How does a small protein hold on to a helical surface where leucines, isoleucines and valines lie beside charged side chains? Covering hydrocarbon pushes water away, but any polar group covered along with it needs a new partner. That is the problem posed by our target, a DUF5082 domain-containing protein from Bacillales.

Target sequence: MNKQDIVDRLLALPTEIIAAELDLINLQNNLFEAQHTLQQLKDGLYIGVWEDQGKKIDGKNAEIREAQMRQYTTIEQNSVNKAAELVNRQRYGVTCLQNELIALRAVVDLLKGAA

Starting binder, a 77-residue minibinder: MRRRRRGDRDRVEDLIIALLLPFLRIFRELFGDPDYLRKLYREFKKRLRRFLRKHGFGHDDIDDRLDRVFDDFMKRR

Structure prediction before any mutation:
Amino acid sequence: MNKQDIVDRLLALPTEIIAAELDLINLQNNLFEAQHTLQQLKDGLYIGVWEDQGKKIDGKNAEIREAQMRQYTTIEQNSVNKAAELVNRQRYGVTCLQNELIALRAVVDLLKGAA
Amino acid sequence: MRRRRRGDRDRVEDLIIALLLPFLRIFRELFGDPDYLRKLYREFKKRLRRFLRKHGFGHDDIDDRLDRVFDDFMKRR
């Protein structure tokens, strides 16, 4: 790796990091929105808003009521799970870019020390 | 598409400012030439302006902040 290769990558890396951080912020907000939607649905189920559509939490014990809750919220829970997976994937990507910057700094240090 | 308005812009600006100094330190260590460092800084701003346009952000305010950070960096050794 020569000095020009290092310069080229260092000039490209800042905007890649910023783009990845911005995407992470967007994905985190999407996760928050999915969690909020799920919680609103749960609250509505508990107070009976959806009973006229056949979604009633009326199990005889806590285990059955929890199963009913899971059944009626499957779609929204899946949305939360998918949003969380996207956040985790993006966080890994940001870490990889930051590690590349650390590695490039180490290469620069070696080039200076070899002089 | 901007989902979050002013708060997102402030975060992007803070990220940009936080990234500038580490890159300037590396460039100075690699070359040491102030005139070349100014050239690299101008290229950094050019790429940044292109990035901000692509994502629908304004860039006039950020240039002033970046120039202030760069000028302070150049005064210090």
């Amino acid at each position: 790796m020569n000095k020009q290769d290092i310069v080229d990558r260092l000039l490209a890396l800042p905007t890649e990091i910023i783009a990845a951080e911005l995407d992470l912020i967007n994905l985190q907000n999407n996760l928050f929105e999915a969690q909020h939607t799920l919680q609103q649905l749960k609250d509505g189920l508990y107070i009976g808003v959806w009973e006229d559509q056949g979604k009633k939490i009326d199990g005889k014990n806590a285990e059955i009521r929890e199963a009913q809750m899971r059944q009626y919220t499957t779609i929204e829970q899946n949305s939360v799970n998918k949003a969380a997976e996207l956040v985790n994937r993006q966080r890994y990507g940001v870490t990889c870019l930051q590690n590349e910057l650390i590695a490039l700094r180490a290469v620069v240090d070696l080039l200076k020390g070899a002089a | 598409m901007r989902r979050r308005r002013r708060g997102d812009r402030d975060r992007v600006e803070d990220l940009i400012i936080a990234l500038l100094l580490p890159f300037l330190r590396i460039f100075r260590e690699l070359f040491g030439d102030p005139d070349y460092l100014r050239k690299l800084y101008r290229e950094f701003k050019k790429r940044l302006r292109r990035f901000l346009r692509k994502h629908g952000f304004g860039h006039d305010d950020i240039d002033d902040r970046l120039d202030r950070v760069f000028d302070d960096f150049m005064k210090r050794r």

The binder meets the target with two helices. Every change is made to the binder and judged against the baseline, the best design so far. Nothing here was measured: structures and outcomes alike come from computer prediction.

## Design 1: R3T/F31Y/R47F

How does R3T/F31Y/R47F compare with the baseline in affinity for the target?

Result: It is predicted to fall far short. Binder R3, in a loop, has no lasting contact, but F31 on the first helix lies against target K3 and V7, and R47 on the second against target L11. The variant cannot be placed reliably, and we cannot single out a culprit.

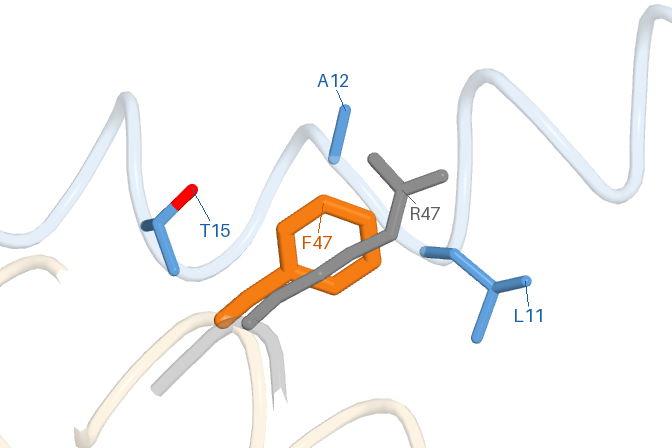
R47F near target L11, A12 and T15, with the old side chain gray, the new one orange and target residues blue. Here and below, any dashes link polar atoms that lie close in one sampled model; the text follows the consensus of the predictions, so the two can differ.

## Design 2: R4W/V12Y/I16Y

Does R4W/V12Y/I16Y reduce affinity?

Result: Yes, predicted affinity drops. Binder R4 has no regular partner, while V12 and I16 meet target L22 and I18. Tyrosines may be too bulky for these aliphatic contacts, although the variant's placement is uncertain and the changes are not tested apart.

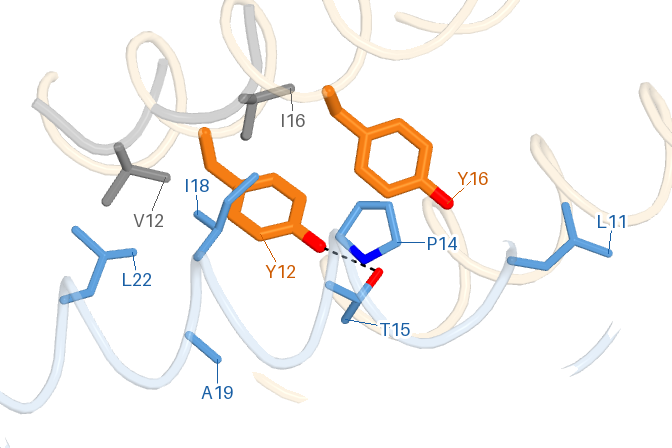
V12Y/I16Y with target L11, P14, T15, I18, A19 and L22.

## Design 3: R5K

Is R5K a stronger binder?

Result: No, it is predicted to bind about as well. The binder's loop arginine has no settled contact, and lysine, equally positive, only grazes target N29. A hydrogen bond from the backbone of binder E29 to target K112 disappears at no evident cost. We keep the starting baseline.

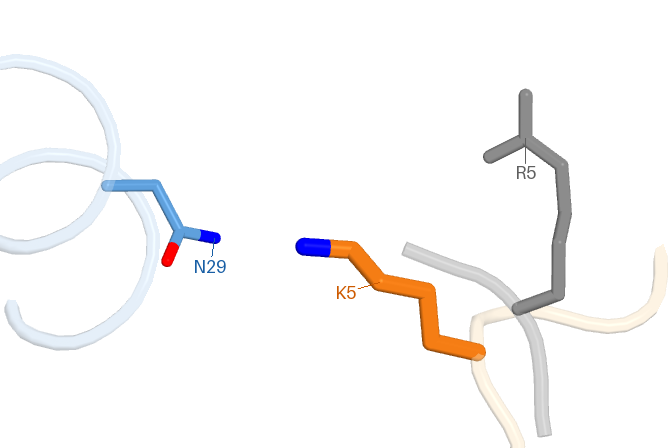
R5K beside target N29.

## Design 4: E29Y

Where does E29Y stand against the baseline?

Result: Its predicted affinity is lower. Binder E29, on the first helix, makes that backbone hydrogen bond but also holds a negative charge near target D109. Tyrosine removes the repulsion, yet the complex becomes uncertain. Perhaps a rigid ring is a poor fit among the charged side chains here.

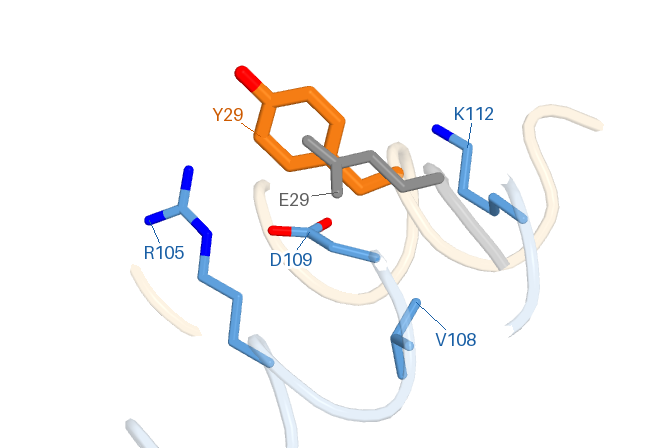
E29Y among target R105, V108, D109 and K112.

## Design 5: F23Y/L30P/F44E

Does F23Y/L30P/F44E cost affinity?

Result: Yes, the predicted loss is large. Binder F23 covers target L10, L13, P14 and L101; binder L30 meets target K3, I6 and V108; and binder F44 rests on target P14. No dependable arrangement emerges for the variant. A buried hydroxyl, a helix-breaking proline and a charge against hydrocarbon could each contribute.

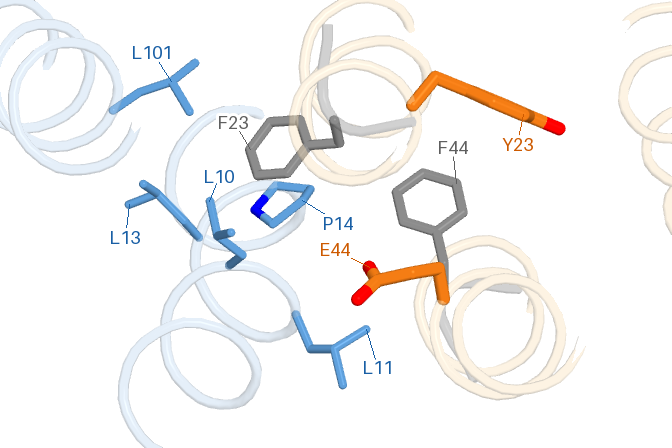
F23Y/F44E, with the variant laid onto the earlier design's pose, near target L10, L11, L13, P14 and L101.

## Design 6: F31M/E43D/F51Y

Does F31M/E43D/F51Y bind more tightly?

Result: No, it is predicted to bind more weakly. Binder F31 touches target K3 and V7, while on the binder's second helix E43 reaches target L11 and F51 spans target T15, I18 and A19. The changes look conservative, yet together they leave the binder's position in doubt, and we cannot divide the blame.

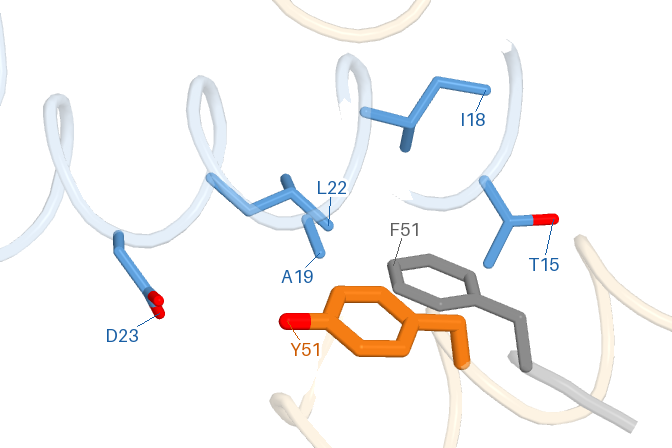
F51Y with target T15, I18, A19, L22 and D23.

## Design 7: I26A

How does I26A compare with the baseline?

Result: It falls short in the prediction. Binder I26, on the first helix, fits against target L10, R105 and V108. Alanine suits a helix but has only a methyl group to offer, so it probably leaves a gap. The variant has no trustworthy placement in which to check this.

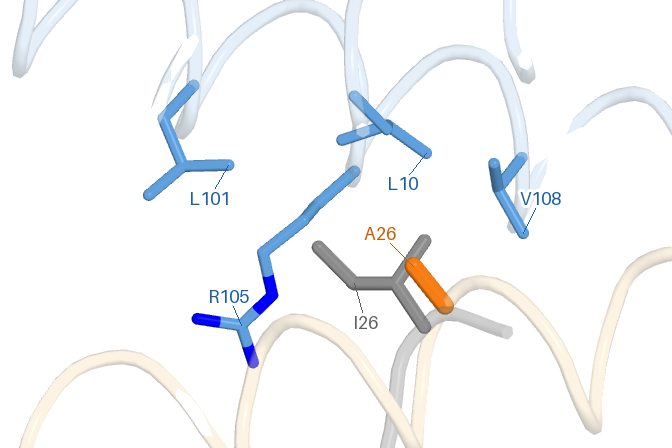
I26A with target L10, L101, R105 and V108.

## Design 8: L40M

Does L40M reduce affinity?

Result: No, predicted affinity stays about level. Binder L40, on the second helix, only brushes target V7 and L11, whereas the longer methionine settles against L11. Binder F27 gains target V7, F23 trades target L13 and L101 for L11, and the backbone bond to target K112 goes. Gains and losses seem to cancel, so we keep leucine.

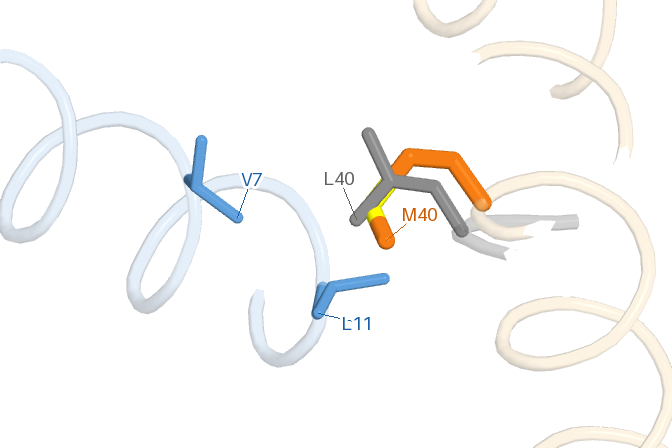
L40M beside target V7 and L11.

## Design 9: F27Y

Is F27Y a stronger binder?

Result: No, it is expected to be weaker. Binder F27, on the first helix, lies against target L10 and L11. Tyrosine adds only a hydroxyl, but leucine side chains cannot replace the hydrogen bonds it would make in water. That is a plausible explanation, though the variant's binding geometry is unresolved.

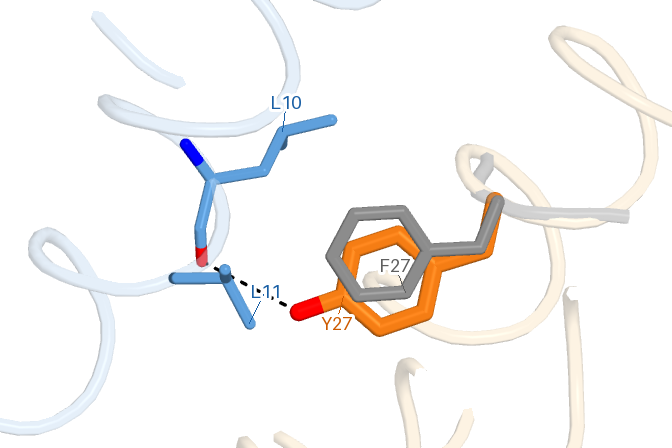
F27Y beside target L10 and L11.

## Design 10: E29K

How does E29K fare against the baseline?

Result: It is predicted to outperform it. Where glutamate faced the like charge of target D109, lysine forms a salt bridge, and its hydrocarbon stem lies along target V108. The backbone bond to target K112 is gone and target R105 is now a like-charged neighbour, but the new pairing apparently outweighs both. E29K becomes the baseline.

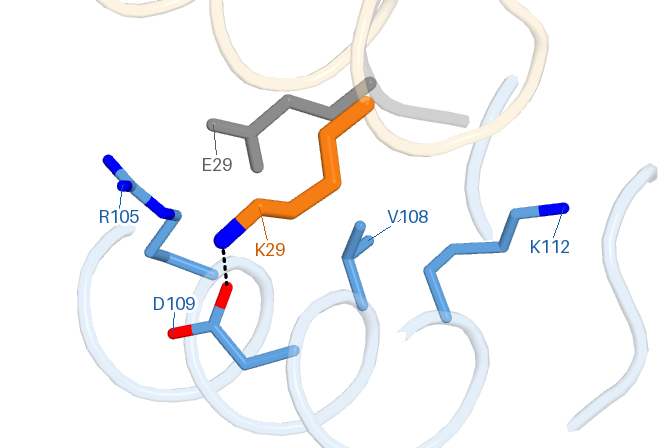
E29K among target R105, V108, D109 and K112.

## Design 11: P22I

Does P22I lower affinity?

Result: No, it raises predicted affinity. Binder P22 sits within the first helix without a lasting target contact. Isoleucine reaches target L101, although binder F23 loses target L13. The gain may come from the new nonpolar contact, from restoring the backbone NH that proline denies a helix, or from both. P22I joins E29K in the baseline.

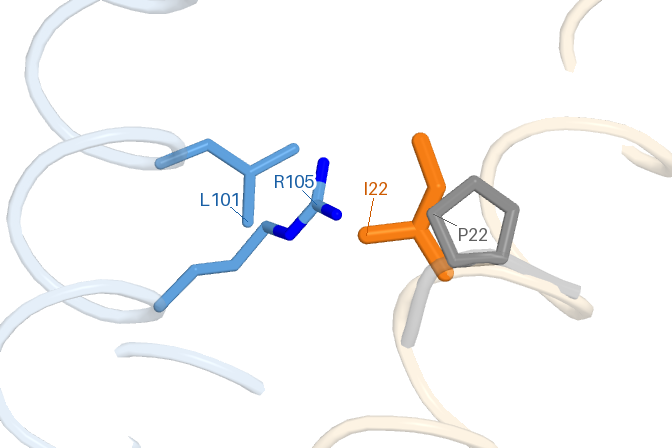
P22I near target L101 and R105.

## Design 12: F23Y

Does F23Y, on its own, make a stronger binder?

Result: No, a much weaker one is predicted. In this baseline, binder F23 contacts target L10 and L11; tyrosine contacts L10, P14 and L101. The ring still finds neighbours, but their side chains are all nonpolar, so the hydroxyl may be buried without a partner. This change could have contributed to the loss in design 5.

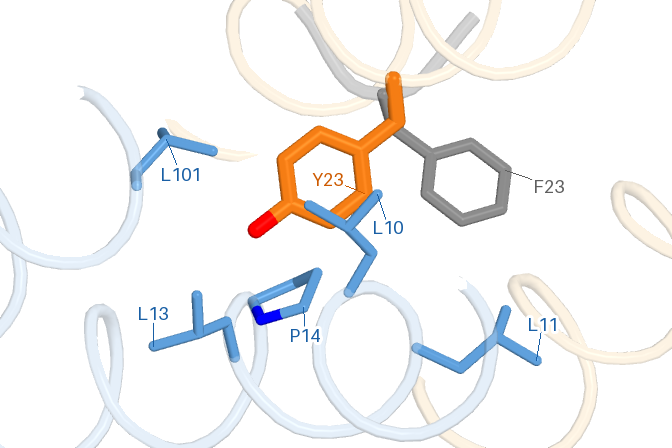
F23Y with target L10, L11, L13, P14 and L101.

## Design 13: G7R

How does G7R compare in affinity?

Result: It closely matches the baseline in the prediction. Neither glycine nor arginine at this binder loop position keeps a contact with the target, so the added charge seems to have nothing to act on. We keep glycine.

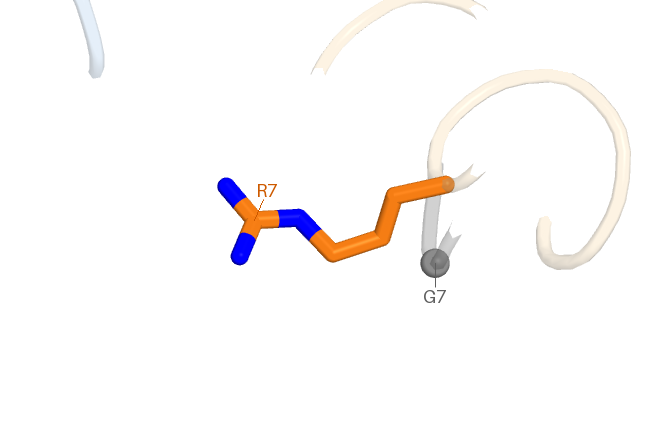
G7R, with no target residue close enough to be drawn.

## Design 14: K29W

Does K29W reduce affinity?

Result: Yes, predicted affinity falls sharply. In the current baseline, binder K29 lies against target V108 and K112 and pairs with D109. Tryptophan cannot form that salt bridge, and the variant finds no reliable fit. Recall E29Y: both aromatics fare worse than the charged residues they replace, suggesting that ring bulk matters as well as charge.

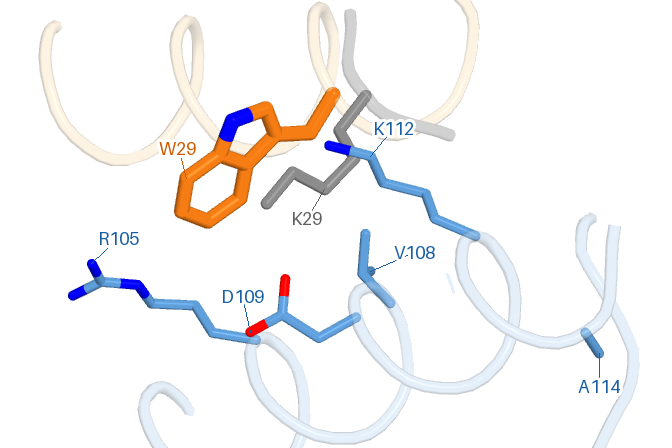
K29W with target R105, V108, D109, K112 and A114.

## Design 15: L15Y

Is L15Y a tighter binder?

Result: No, it is modelled as weaker. Binder L15, on the first helix, touches target I17, I18 and E21. Tyrosine keeps I17 and E21 but loses I18. The flat ring may follow this surface less well than an aliphatic chain does.

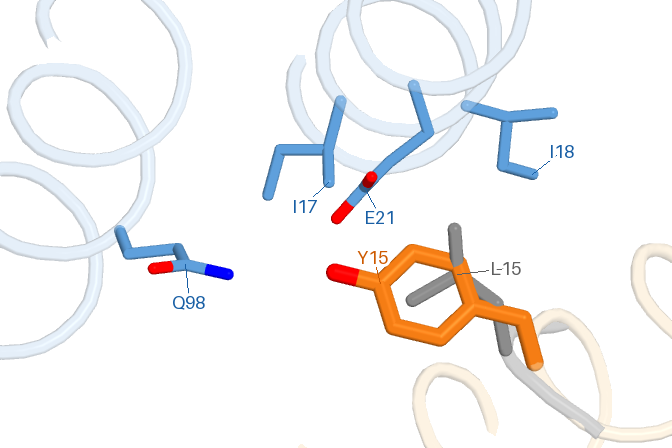
L15Y with target I17, I18, E21 and Q98.

## Design 16: L48F

Where does L48F stand against the baseline?

Result: It falls behind in predicted affinity. Binder L48, on the second helix, only skims target T15 and I18; phenylalanine presses against both and against P14. Elsewhere, binder R4 gains target L22 and binder F31 loses target K3. The richer local contact does not explain the loss, though the larger ring may nudge the binder out of position.

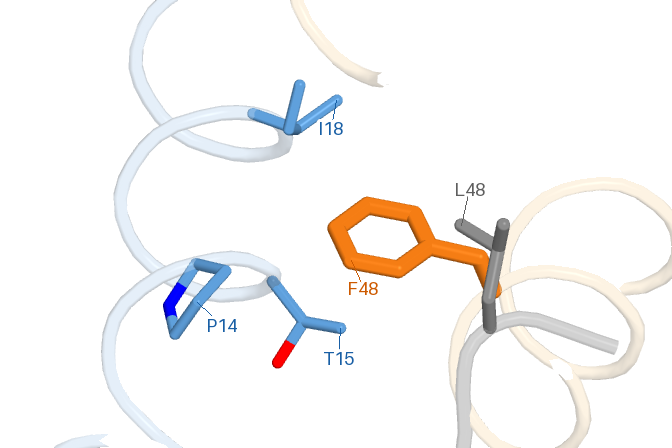
L48F with target P14, T15 and I18.

## Design 17: D8L/L15M/F27L

Does D8L/L15M/F27L reduce affinity?

Result: No, predicted affinity rises. All three changes lie on the binder's first helix. D8 touches target I25, and leucine there covers both I25 and L22. M15 keeps target I18 and E21 but gives up I17, while L27 keeps target L10 and gives up V7. Trading a carboxylate for hydrocarbon beside nonpolar residues makes chemical sense, but no change is isolated, so the credit is shared. All three enter the baseline.

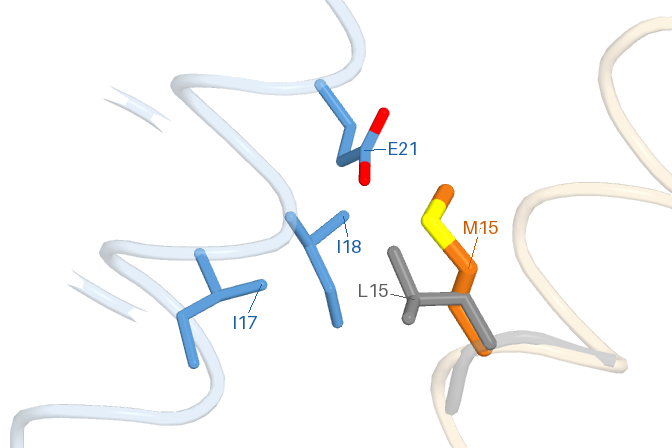
L15M with target I17, I18 and E21.

## Design 18: L27D

Is L27D a stronger binder?

Result: No, it is predicted to be weaker. Binder L27 rests on target L10, whereas aspartate makes only glancing contact with target V7 and L10. A short, charged side chain covers little hydrocarbon and is costly to take out of water. Together with F27Y, this suggests that the position needs a fully nonpolar residue. Leucine stays.

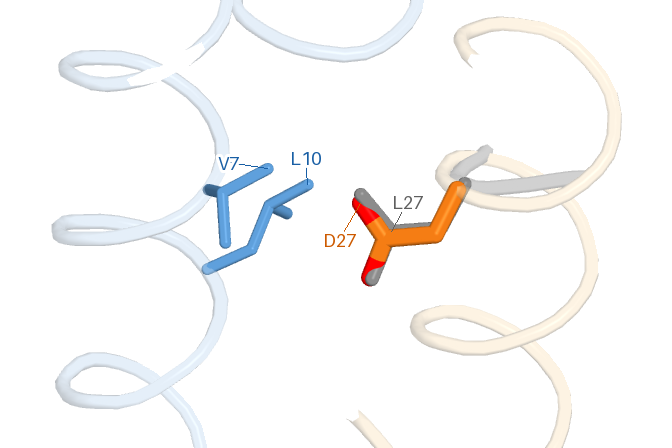
L27D beside target V7 and L10.

## What does this target want?

The best design is design 17, which carries D8L/L15M/P22I/F27L/E29K. It is predicted to bind far better than the starting design, with a confidently modelled interface.

Final sequence: MRRRRRGLRDRVEDMIIALLLIFLRILRKLFGDPDYLRKLYREFKKRLRRFLRKHGFGHDDIDDRLDRVFDDFMKRR

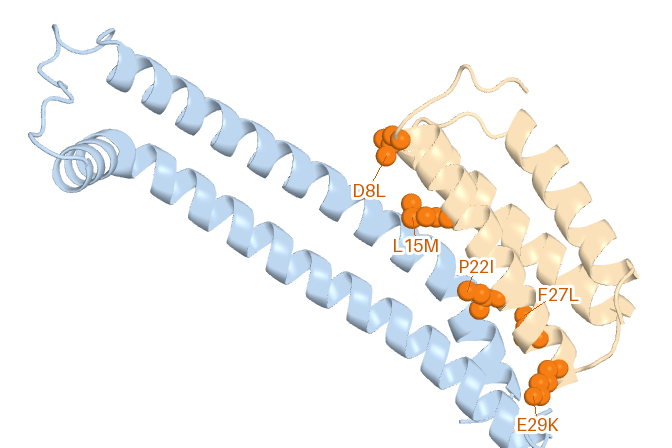
The final complex, with the target pale blue, the binder pale orange and side chains that differ from the start as orange spheres.

The predictions favor a long nonpolar face on the binder's first helix. Binder L8, M15, I16 and L19 cover the target from P14 to I25, although L8 and M15 are supported only as part of a joint change. Binder F23, I26 and L27 gather around target L10, and L30 and F31 continue toward target K3. At binder position 22, isoleucine reaching target L101 is favored over proline. On the second helix, binder F44 and F51 meet target P14 and the stretch from T15 to L22, though neither is tested alone.

At the charged margin, the predictions favor lysine at binder position 29, long and flexible enough to lie along target V108 and pair with D109. The changes tried alone at binder loop positions 5 and 7, and methionine at 40, make little predicted difference.

What should we avoid? The predictions argue against a hydroxyl on the ring at binder position 23 or 27, aspartate at 27, shrinking 26 to alanine, and the aromatic rings tried at 15, 29 and 48. They favor nonpolar side chains sized to the available space, with a positive charge placed where the target offers a negative partner.